Researcher: What surface of the target does the binder cover?

Modeller: A helical patch on large ribosomal subunit protein eL38 from Panagrolaimus, where hydrophobic side chains lie among lysines, an arginine and serines. All structures and binding effects here are computed, not measured.

Researcher: The target sequence is: MCKSRISNMPREVKEVKEFLILSRRKDAKYVTVKQNPDNVKFKLRCSKCLHTLVLKDKEKAGKFQSSLPKTLSIRYLK

The starting binder is a nanobody, numbered sequentially along its chain: QVQLQESGGGTVQPGGSLKLSCSAAPELTDDNRSMGWFRQAPGQEREFVAGIEGLFDDTYYADSVKGRFTISRDNAMNAVYLQMNSVKAEDTAVYYCAAWDILADRNDPSGVDYWGQGTQVTVSS

Predicted starting complex, target first:
Amino acid sequence: MCKSRISNMPREVKEVKEFLILSRRKDAKYVTVKQNPDNVKFKLRCSKCLHTLVLKDKEKAGKFQSSLPKTLSIRYLK
Amino acid sequence: QVQLQESGGGTVQPGGSLKLSCSAAPELTDDNRSMGWFRQAPGQEREFVAGIEGLFDDTYYADSVKGRFTISRDNAMNAVYLQMNSVKAEDTAVYYCAAWDILADRNDPSGVDYWGQGTQVTVSS
């Protein structure tokens, strides 16, 4: 929930479909992808919030990345 | 406009098998589509049968067909198949290929974006 005050604190999204819903919002700006040894983190920047999804299955993470709106810029972190 | 084309319908004996096919033309350009099958018997509402979710290719089945029907996809052919085994008289219906957004409720026909014209399956002695 991201309403009254803008916060830089990330919000963890626990479900893939919830992250996908958020990624389709008009105020979604870009997604940052970070590959870690045992997971992949997706961070969606919206106007007021940063939403984080962590997927431990790297194959599913790759398929999920392909399902994100084509209009979103994708950035990669080391 | 996407058009879904079913094939493979016909008459089959109880306990027999039948395979339905569905292809999209032109191919679906929205990467987030699930595909599957609904059916409608006379005097009844259209009901979900089986589907493949577009995100991770998970399969889902109505309880009435679970264990008897198998859904599969051929991504190269943009096609979906329904293998119907151990068919029963209550499987008699018009079977519709359908495509819907992965966020739509698969059990709700009103959420379907594209329908095929339907193919008749008749299970009779």
């Amino acid at each position: 929930m991201c309403k009254s005050r803008i916060s830089n604190m990330p919000r963890e999204v626990k479900e893939v479909k919830e992250f996908l819903i958020l990624s389709r919002r008009k105020d979604a700006k870009y997604v940052t992808v970070k590959q870690n040894p045992d997971n992949v983190k997706f961070k969606l920047r919206c106007s007021k919030c940063l939403h984080t999804l962590v997927l431990k299955d790297k194959e599913k993470a790759g398929k999920f990345q392909s399902s994100l709106p084509k209009t979103l810029s994708i950035r990669y972190l080391k | 406009q996407v058009q879904l084309q079913e094939s493979g319908g016909g008459t089959v004996q109880p306990g027999g098998s039948l395979k339905l096919s569905c292809s999209a033309a032109p191919e679906l350009t929205d990467d987030n589509r699930s595909m599957g099958w609904f059916r409608q018997a006379p005097g009844q509402e259209r009901e979900f049968v089986a589907g493949i979710e577009g995100l991770f290719d998970d399969t889902y089945y109505a309880d009435s067909v679970k264990g008897r029907f198998t859904i599969s996809r051929d991504n190269a052919m943009n096609a979906v198949y329904l293998q119907m085994n151990s068919v029963k008289a209550e499987d008699t219906a018009v079977y519709y290929c359908a495509a819907w957004d992965i966020l739509a409720d698969r059990n709700d026909p009103s959420g379907v974006d594209y329908w095929g014209q339907g193919t008749q399956v008749t299970v009779s002695s």

Each trial alters the parent, meaning the best design so far. What is the predicted consequence of L55P/L103F for target engagement?

Modeller: Probably much weaker engagement. In the parent, Leu55 in the CDR2 loop touches target Val16 and Phe64, while Leu103 in CDR3 nestles among target Lys17, Leu20, Ile21 and Arg24. The variant cannot be placed reliably. Proline may distort the loop, or phenylalanine may crowd its site.

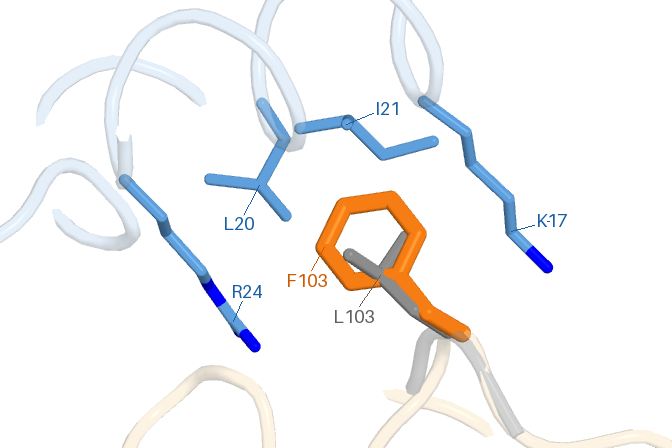
L103F overlaid on the parent's pose, with the old side chain gray, the new one orange, and target Lys17, Leu20, Ile21 and Arg24 blue. Throughout, dashed lines are the polar contacts of just the one model drawn; the text counts only contacts that most of the models share.

Researcher: If the binder carried F56Y/L103Y, would binding get stronger?

Modeller: No, it is predicted to weaken sharply. Phe56 in CDR2 lies against target Val16, Lys60, Lys63 and Phe64. Both substitutions bring hydroxyls to nonpolar contacts, where burial could be costly, and no dependable complex emerges.

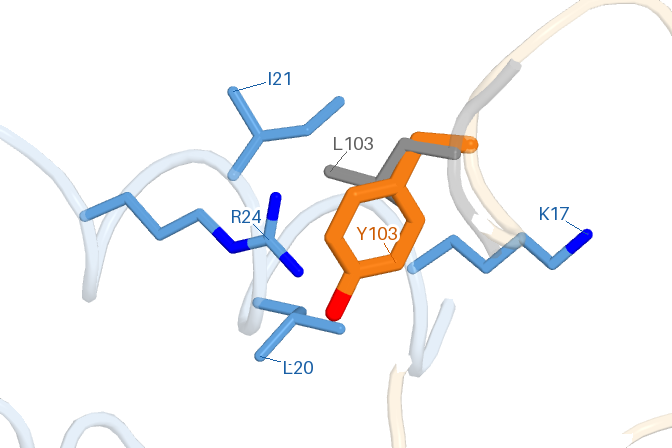
L103Y overlaid on the parent's pose beside target Lys17, Leu20, Ile21 and Arg24.

Researcher: Does D57E/L103S bind more tightly or more loosely than the parent?

Modeller: Far more loosely, by prediction. Binder Asp57 forms a salt bridge with target Lys63, and glutamate keeps that charge, whereas serine removes most of Leu103's hydrophobic bulk. That makes serine the likelier cause, though the variant's placement is uncertain and neither change is isolated.

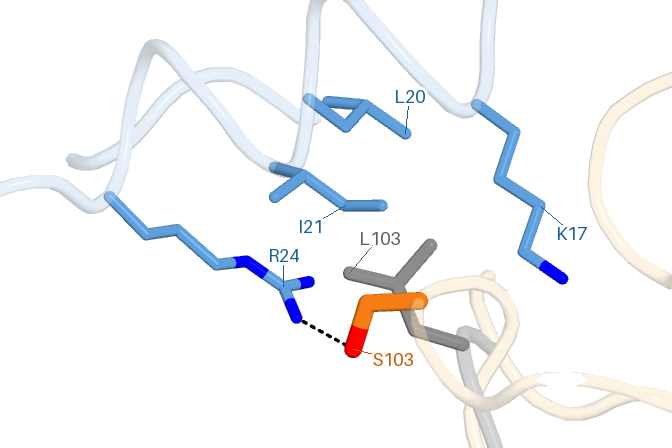
L103S with target Lys17, Leu20, Ile21 and Arg24.

Researcher: Does G54N/D57G undermine what the parent already does well?

Modeller: No, it builds on it in the predictions and becomes the parent. In CDR2, Gly54 has no stable contact and Asn54 only grazes target Lys63. Gly57 gives up the salt bridge to that lysine, which pairs with binder Asp31 instead. Binder Leu55 trades target Val16 for Lys63, while binder Ile102 leaves target Leu20 and swaps its backbone hydrogen bond to Lys17 for packing. The loops may simply settle better this way.

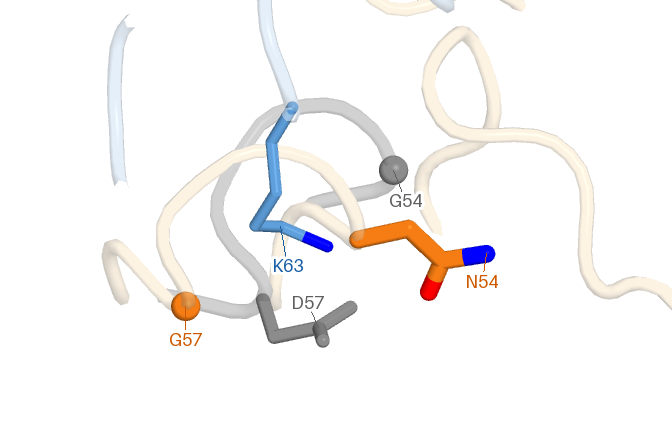
G54N and D57G beside target Lys63.

Researcher: Verdict on D31P/G111R?

Modeller: Beneficial, as modelled, and both carry forward. Asp31 in CDR1 pairs with target Lys63, hydrogen-bonds to Ser66 and touches Ser67; Pro31 just rests against both serines. Position 111 in CDR3 has no lasting contact before or after. The contacts do not explain the gain.

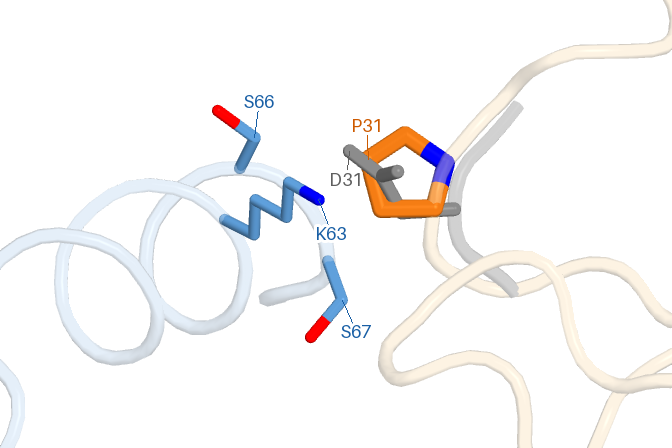
D31P with target Lys63, Ser66 and Ser67.

Researcher: What should N32F/I102Q do to engagement?

Modeller: Probably weaken it greatly. Binder Asn32 sits against target Ser67, and Ile102 against target Lys17. The variant finds no convincing fit, perhaps because the ring is too bulky or glutamine suits the lysine's hydrocarbon stem less well.

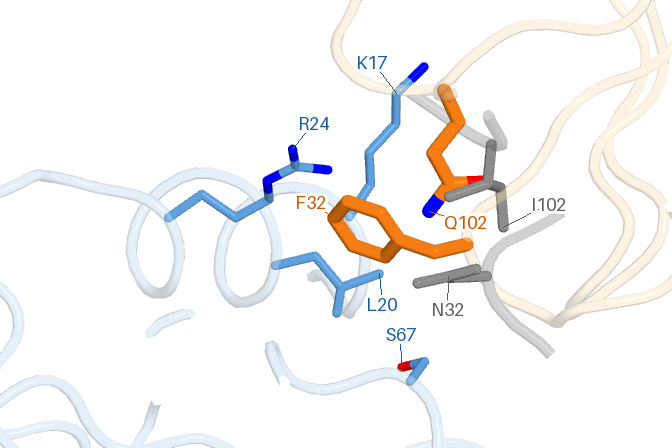
N32F and I102Q with target Lys17, Leu20, Arg24 and Ser67.

Researcher: Would F56I/L103I strengthen binding?

Modeller: No, computed binding falls steeply. Binder Phe56 now covers target Val16 and Lys60, and Leu103 keeps its original neighbours. Both replacements are hydrophobic, yet no clear pose results, which suggests that shape matters: isoleucine branches nearer the backbone.

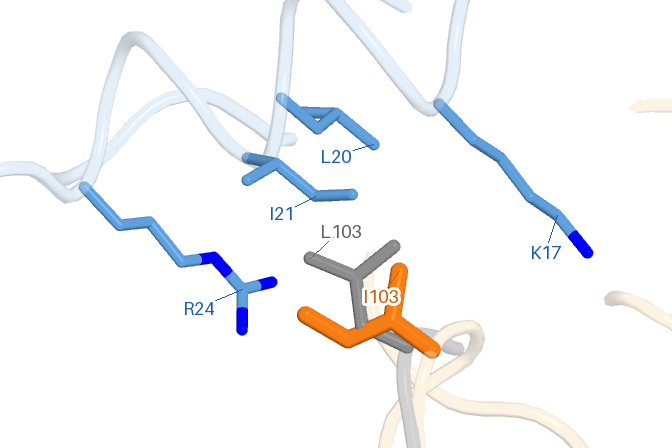
L103I overlaid on the parent's pose among target Lys17, Leu20, Ile21 and Arg24.

Researcher: Is F56E/I102E tighter or looser than the parent?

Modeller: Much looser, according to the prediction. Acids might seem suited to target Lys60 and Lys17, but binder Phe56 and Ile102 meet those lysines through nonpolar packing. The variant has no trustworthy placement, so added charge apparently cannot replace that surface.

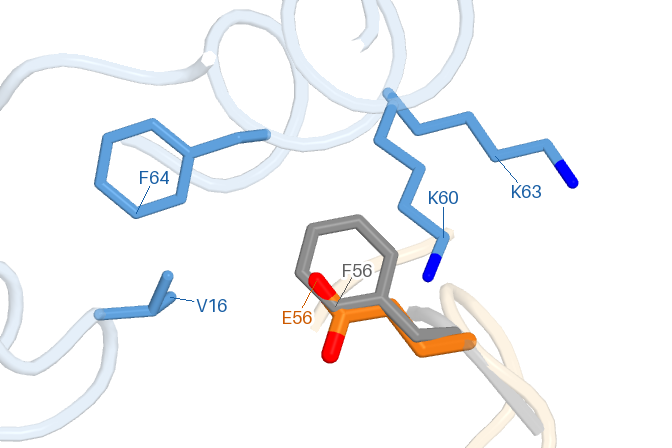
F56E overlaid on the parent's pose near target Val16, Lys60, Lys63 and Phe64.

Researcher: Does E53L/L103I undermine the parent?

Modeller: Yes, severely, as modelled. Glu53 in CDR2 forms a salt bridge with target Lys17, which leucine cannot make, and isoleucine reshapes the packing beside that same lysine. With the bound arrangement unresolved, either could be responsible.

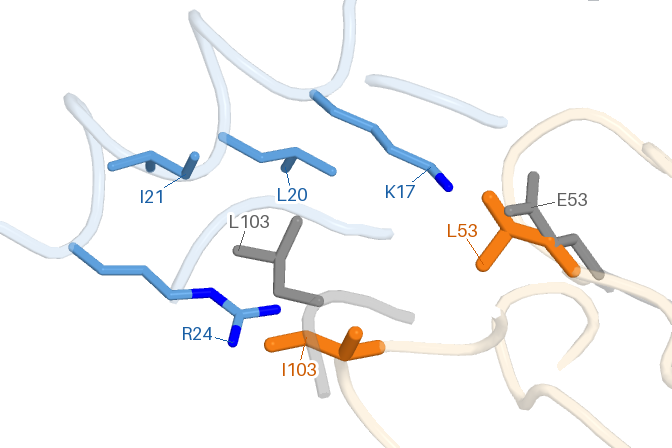
E53L and L103I overlaid on the parent's pose with target Lys17, Leu20, Ile21 and Arg24.

Researcher: Verdict on L55Y/R106Q?

Modeller: Predicted to be strongly detrimental. Binder Leu55 lies against target Lys63 and Phe64, and Arg106 in CDR3 sits near the like charge of target Lys17. Removing that repulsion sounds helpful, but the variant does not dock convincingly. Tyrosine may fit poorly, or the arginine may support its own loop.

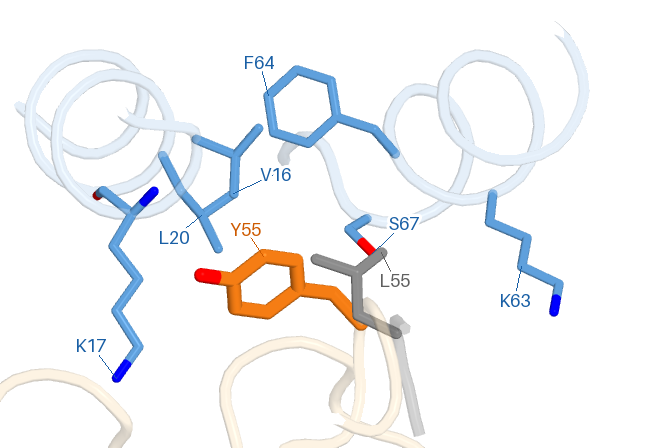
L55Y with target residues including Val16, Lys63 and Phe64.

Researcher: What consequence do you expect from P31D/F56L?

Modeller: Probably far weaker engagement. Binder Pro31 touches target Ser66 and Ser67, and Phe56 touches target Val16 and Lys60; the new contacts cannot be assigned. Since earlier parents accommodate Asp31, losing the aromatic ring is the more plausible cause.

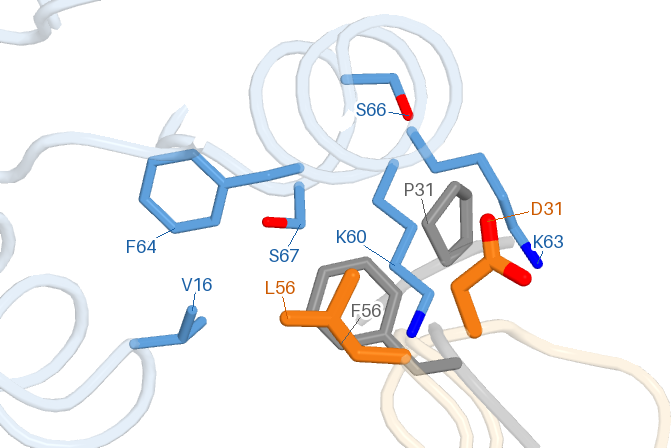
P31D and F56L with target residues including Val16, Lys60, Ser66 and Ser67.

Researcher: With D101L/L103R, would binding get stronger?

Modeller: No, it is expected to weaken greatly. Asp101 in CDR3 forms a salt bridge with target Arg24, which binder Leu103 also touches. The substitutions remove the acid and add a positive charge near target Lys17 and Arg24. Repulsion may be why no credible complex appears.

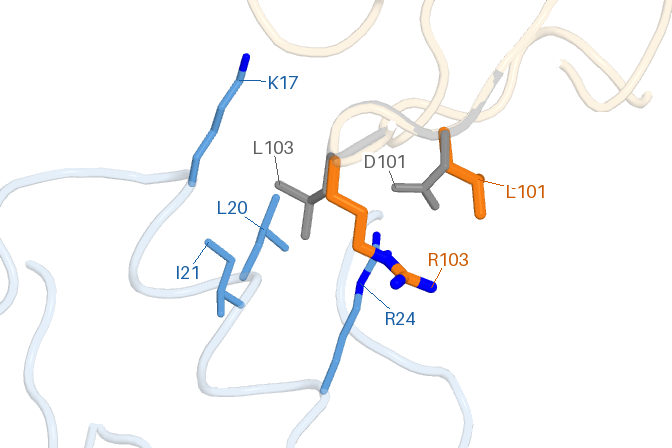
D101L and L103R overlaid on the parent's pose with target Lys17, Leu20, Ile21 and Arg24.

Researcher: Does E53W/D101Y hold the target more tightly or more loosely?

Modeller: Far more loosely in the model. The parent's salt bridges to target Lys17 and Arg24 depend on these two acids. Bulky neutral rings presumably cannot stand in for them, and the variant's position is left uncertain.

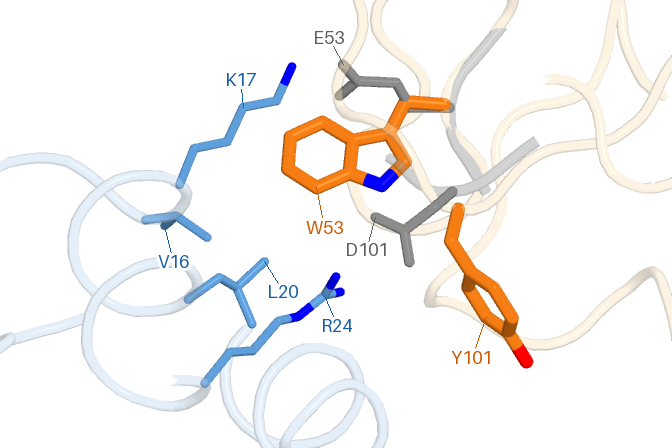
E53W and D101Y overlaid on the parent's pose with target Val16, Lys17, Leu20 and Arg24.

Researcher: Does I102Q/L103I undermine what the parent does well?

Modeller: Yes, predicted binding suffers heavily. Where binder Ile102 presses on target Lys17, Gln102 only brushes Val16, Lys17 and Leu20. Binder Ile103 keeps target Leu20, Ile21 and Arg24 but loses Lys17, and binder Glu53 loses its salt bridge too. Binder Asn32 gains a hydrogen bond to the backbone of target Ser67, seemingly too little to offset the loosened hold on Lys17.

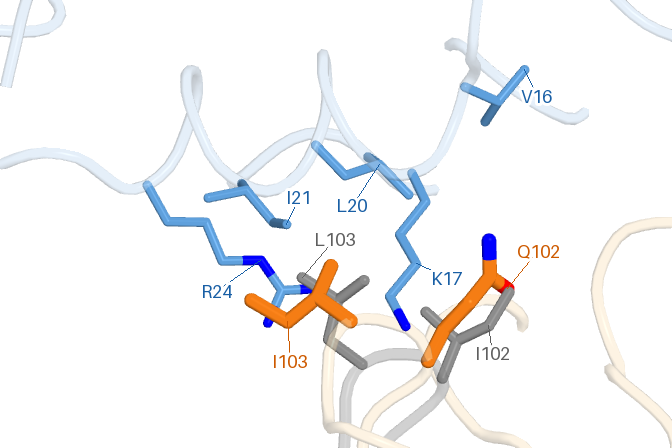
I102Q and L103I with target Val16, Lys17, Leu20, Ile21 and Arg24.

Researcher: Verdict on P31T/S34T?

Modeller: Beneficial by prediction, and it becomes the parent. Whereas Pro31 only leans on the target's serines, Thr31 hydrogen-bonds to both the backbone and side chain of target Ser67. Binder Asn32 adds hydrogen bonds to target Arg24 and the Ser67 backbone. This network plausibly explains the gain, although position 34, with no persistent contact either way, could help shape CDR1.

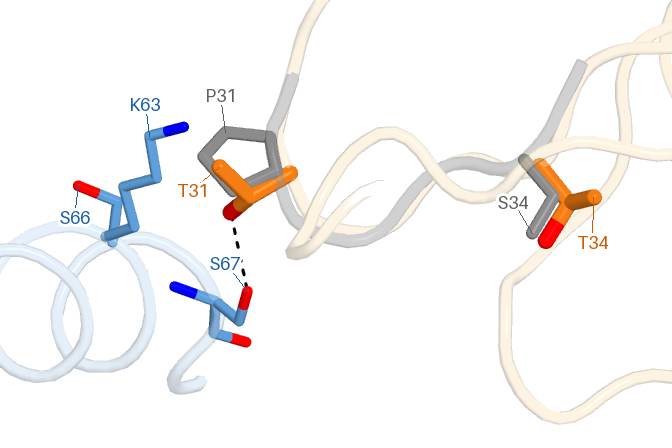
P31T and S34T with target Lys63, Ser66 and Ser67.

Researcher: How would L55F/F56M affect engagement?

Modeller: It would probably be much weaker. Binder Leu55 fits against target Lys63 and Phe64, and Phe56 against target Val16 and Lys60. The pair stays hydrophobic but yields no reliable pose, so where the ring sits may matter.

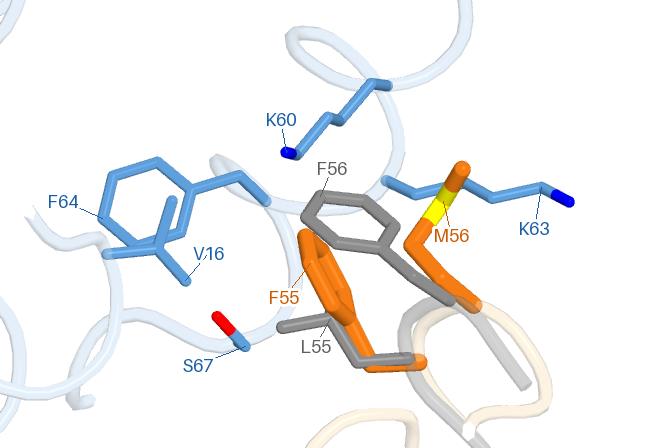
L55F and F56M with target Val16, Lys60, Lys63, Phe64 and Ser67.

Researcher: If the binder carried N32G/I102R, would it bind more strongly?

Modeller: No, modelled binding drops sharply. Glycine removes the Asn32 side chain from between target Arg24 and Ser67, while arginine puts a positive charge where Ile102 meets target Lys17. Either might explain why no well-defined complex emerges.

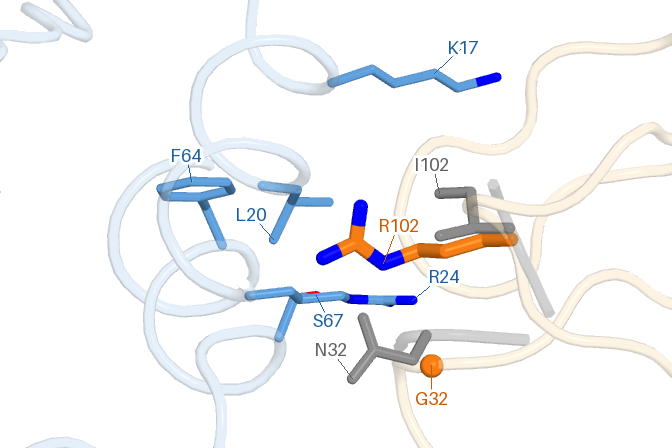
N32G and I102R overlaid on the parent's pose with target residues including Lys17, Arg24 and Ser67.

Researcher: Is L55R/Y60D tighter or looser than the parent?

Modeller: Predicted to be far looser. Arginine replaces Leu55's nonpolar contact with a like charge beside target Lys63. Tyr60 in CDR2 hydrogen-bonds to target Lys17, and aspartate may be too short to reach it despite its favorable charge. The variant's geometry is too uncertain to confirm either idea.

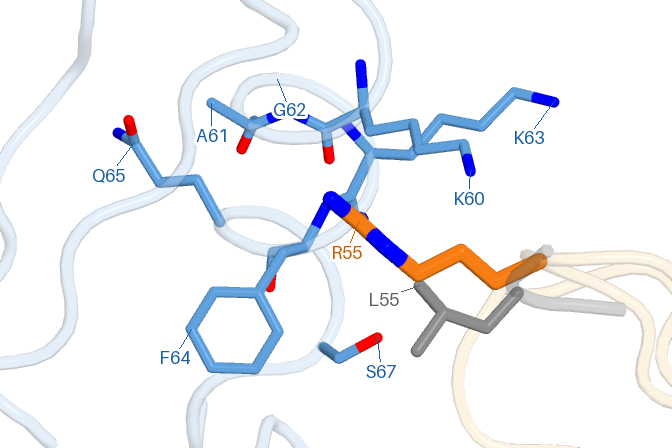
L55R overlaid on the parent's pose with target residues including Lys60, Lys63 and Phe64.

Researcher: Which design is best overall?

Modeller: The one carrying D31T/S34T/G54N/D57G/G111R relative to the start. It is predicted to bind far better than the starting design, with a confidently modelled interface.

Its sequence is: QVQLQESGGGTVQPGGSLKLSCSAAPELTDTNRTMGWFRQAPGQEREFVAGIENLFGDTYYADSVKGRFTISRDNAMNAVYLQMNSVKAEDTAVYYCAAWDILADRNDPSRVDYWGQGTQVTVSS

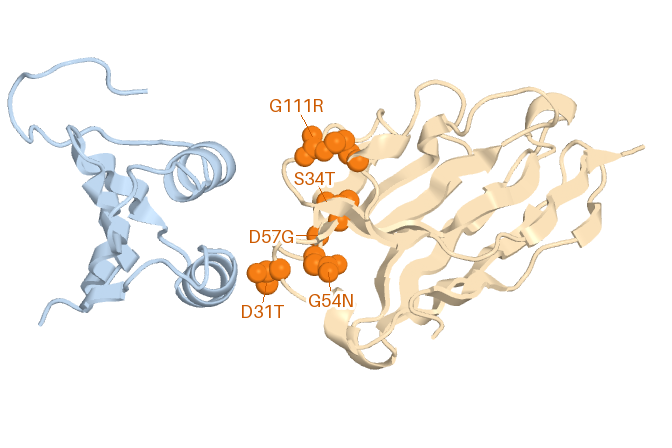
The final complex, with the target pale blue, the binder pale orange and side chains that differ from the start as orange spheres.

Researcher: What does this target want from a binder?

Modeller: The predictions favor closely fitted hydrophobic side chains: binder Leu103 among target Lys17, Leu20, Ile21 and Arg24, Ile102 on target Lys17, Leu55 on target Lys63 and Phe64, and Phe56 on target Val16 and Lys60. Around these, they favor the binder's acids Glu53 and Asp101 opposite target Lys17 and Arg24, with Tyr60 also reaching that lysine. Near target Ser67, they favor small hydrogen-bonding residues, as in binder Thr31 and Asn32.

They disfavor reshaping the hydrophobic side chains or making them polar, removing those two acids, and placing arginine against the target's basic residues. Not every salt bridge is needed, since those to target Lys63 are given up along the way. Because the substitutions come in pairs, each single-position preference remains an inference.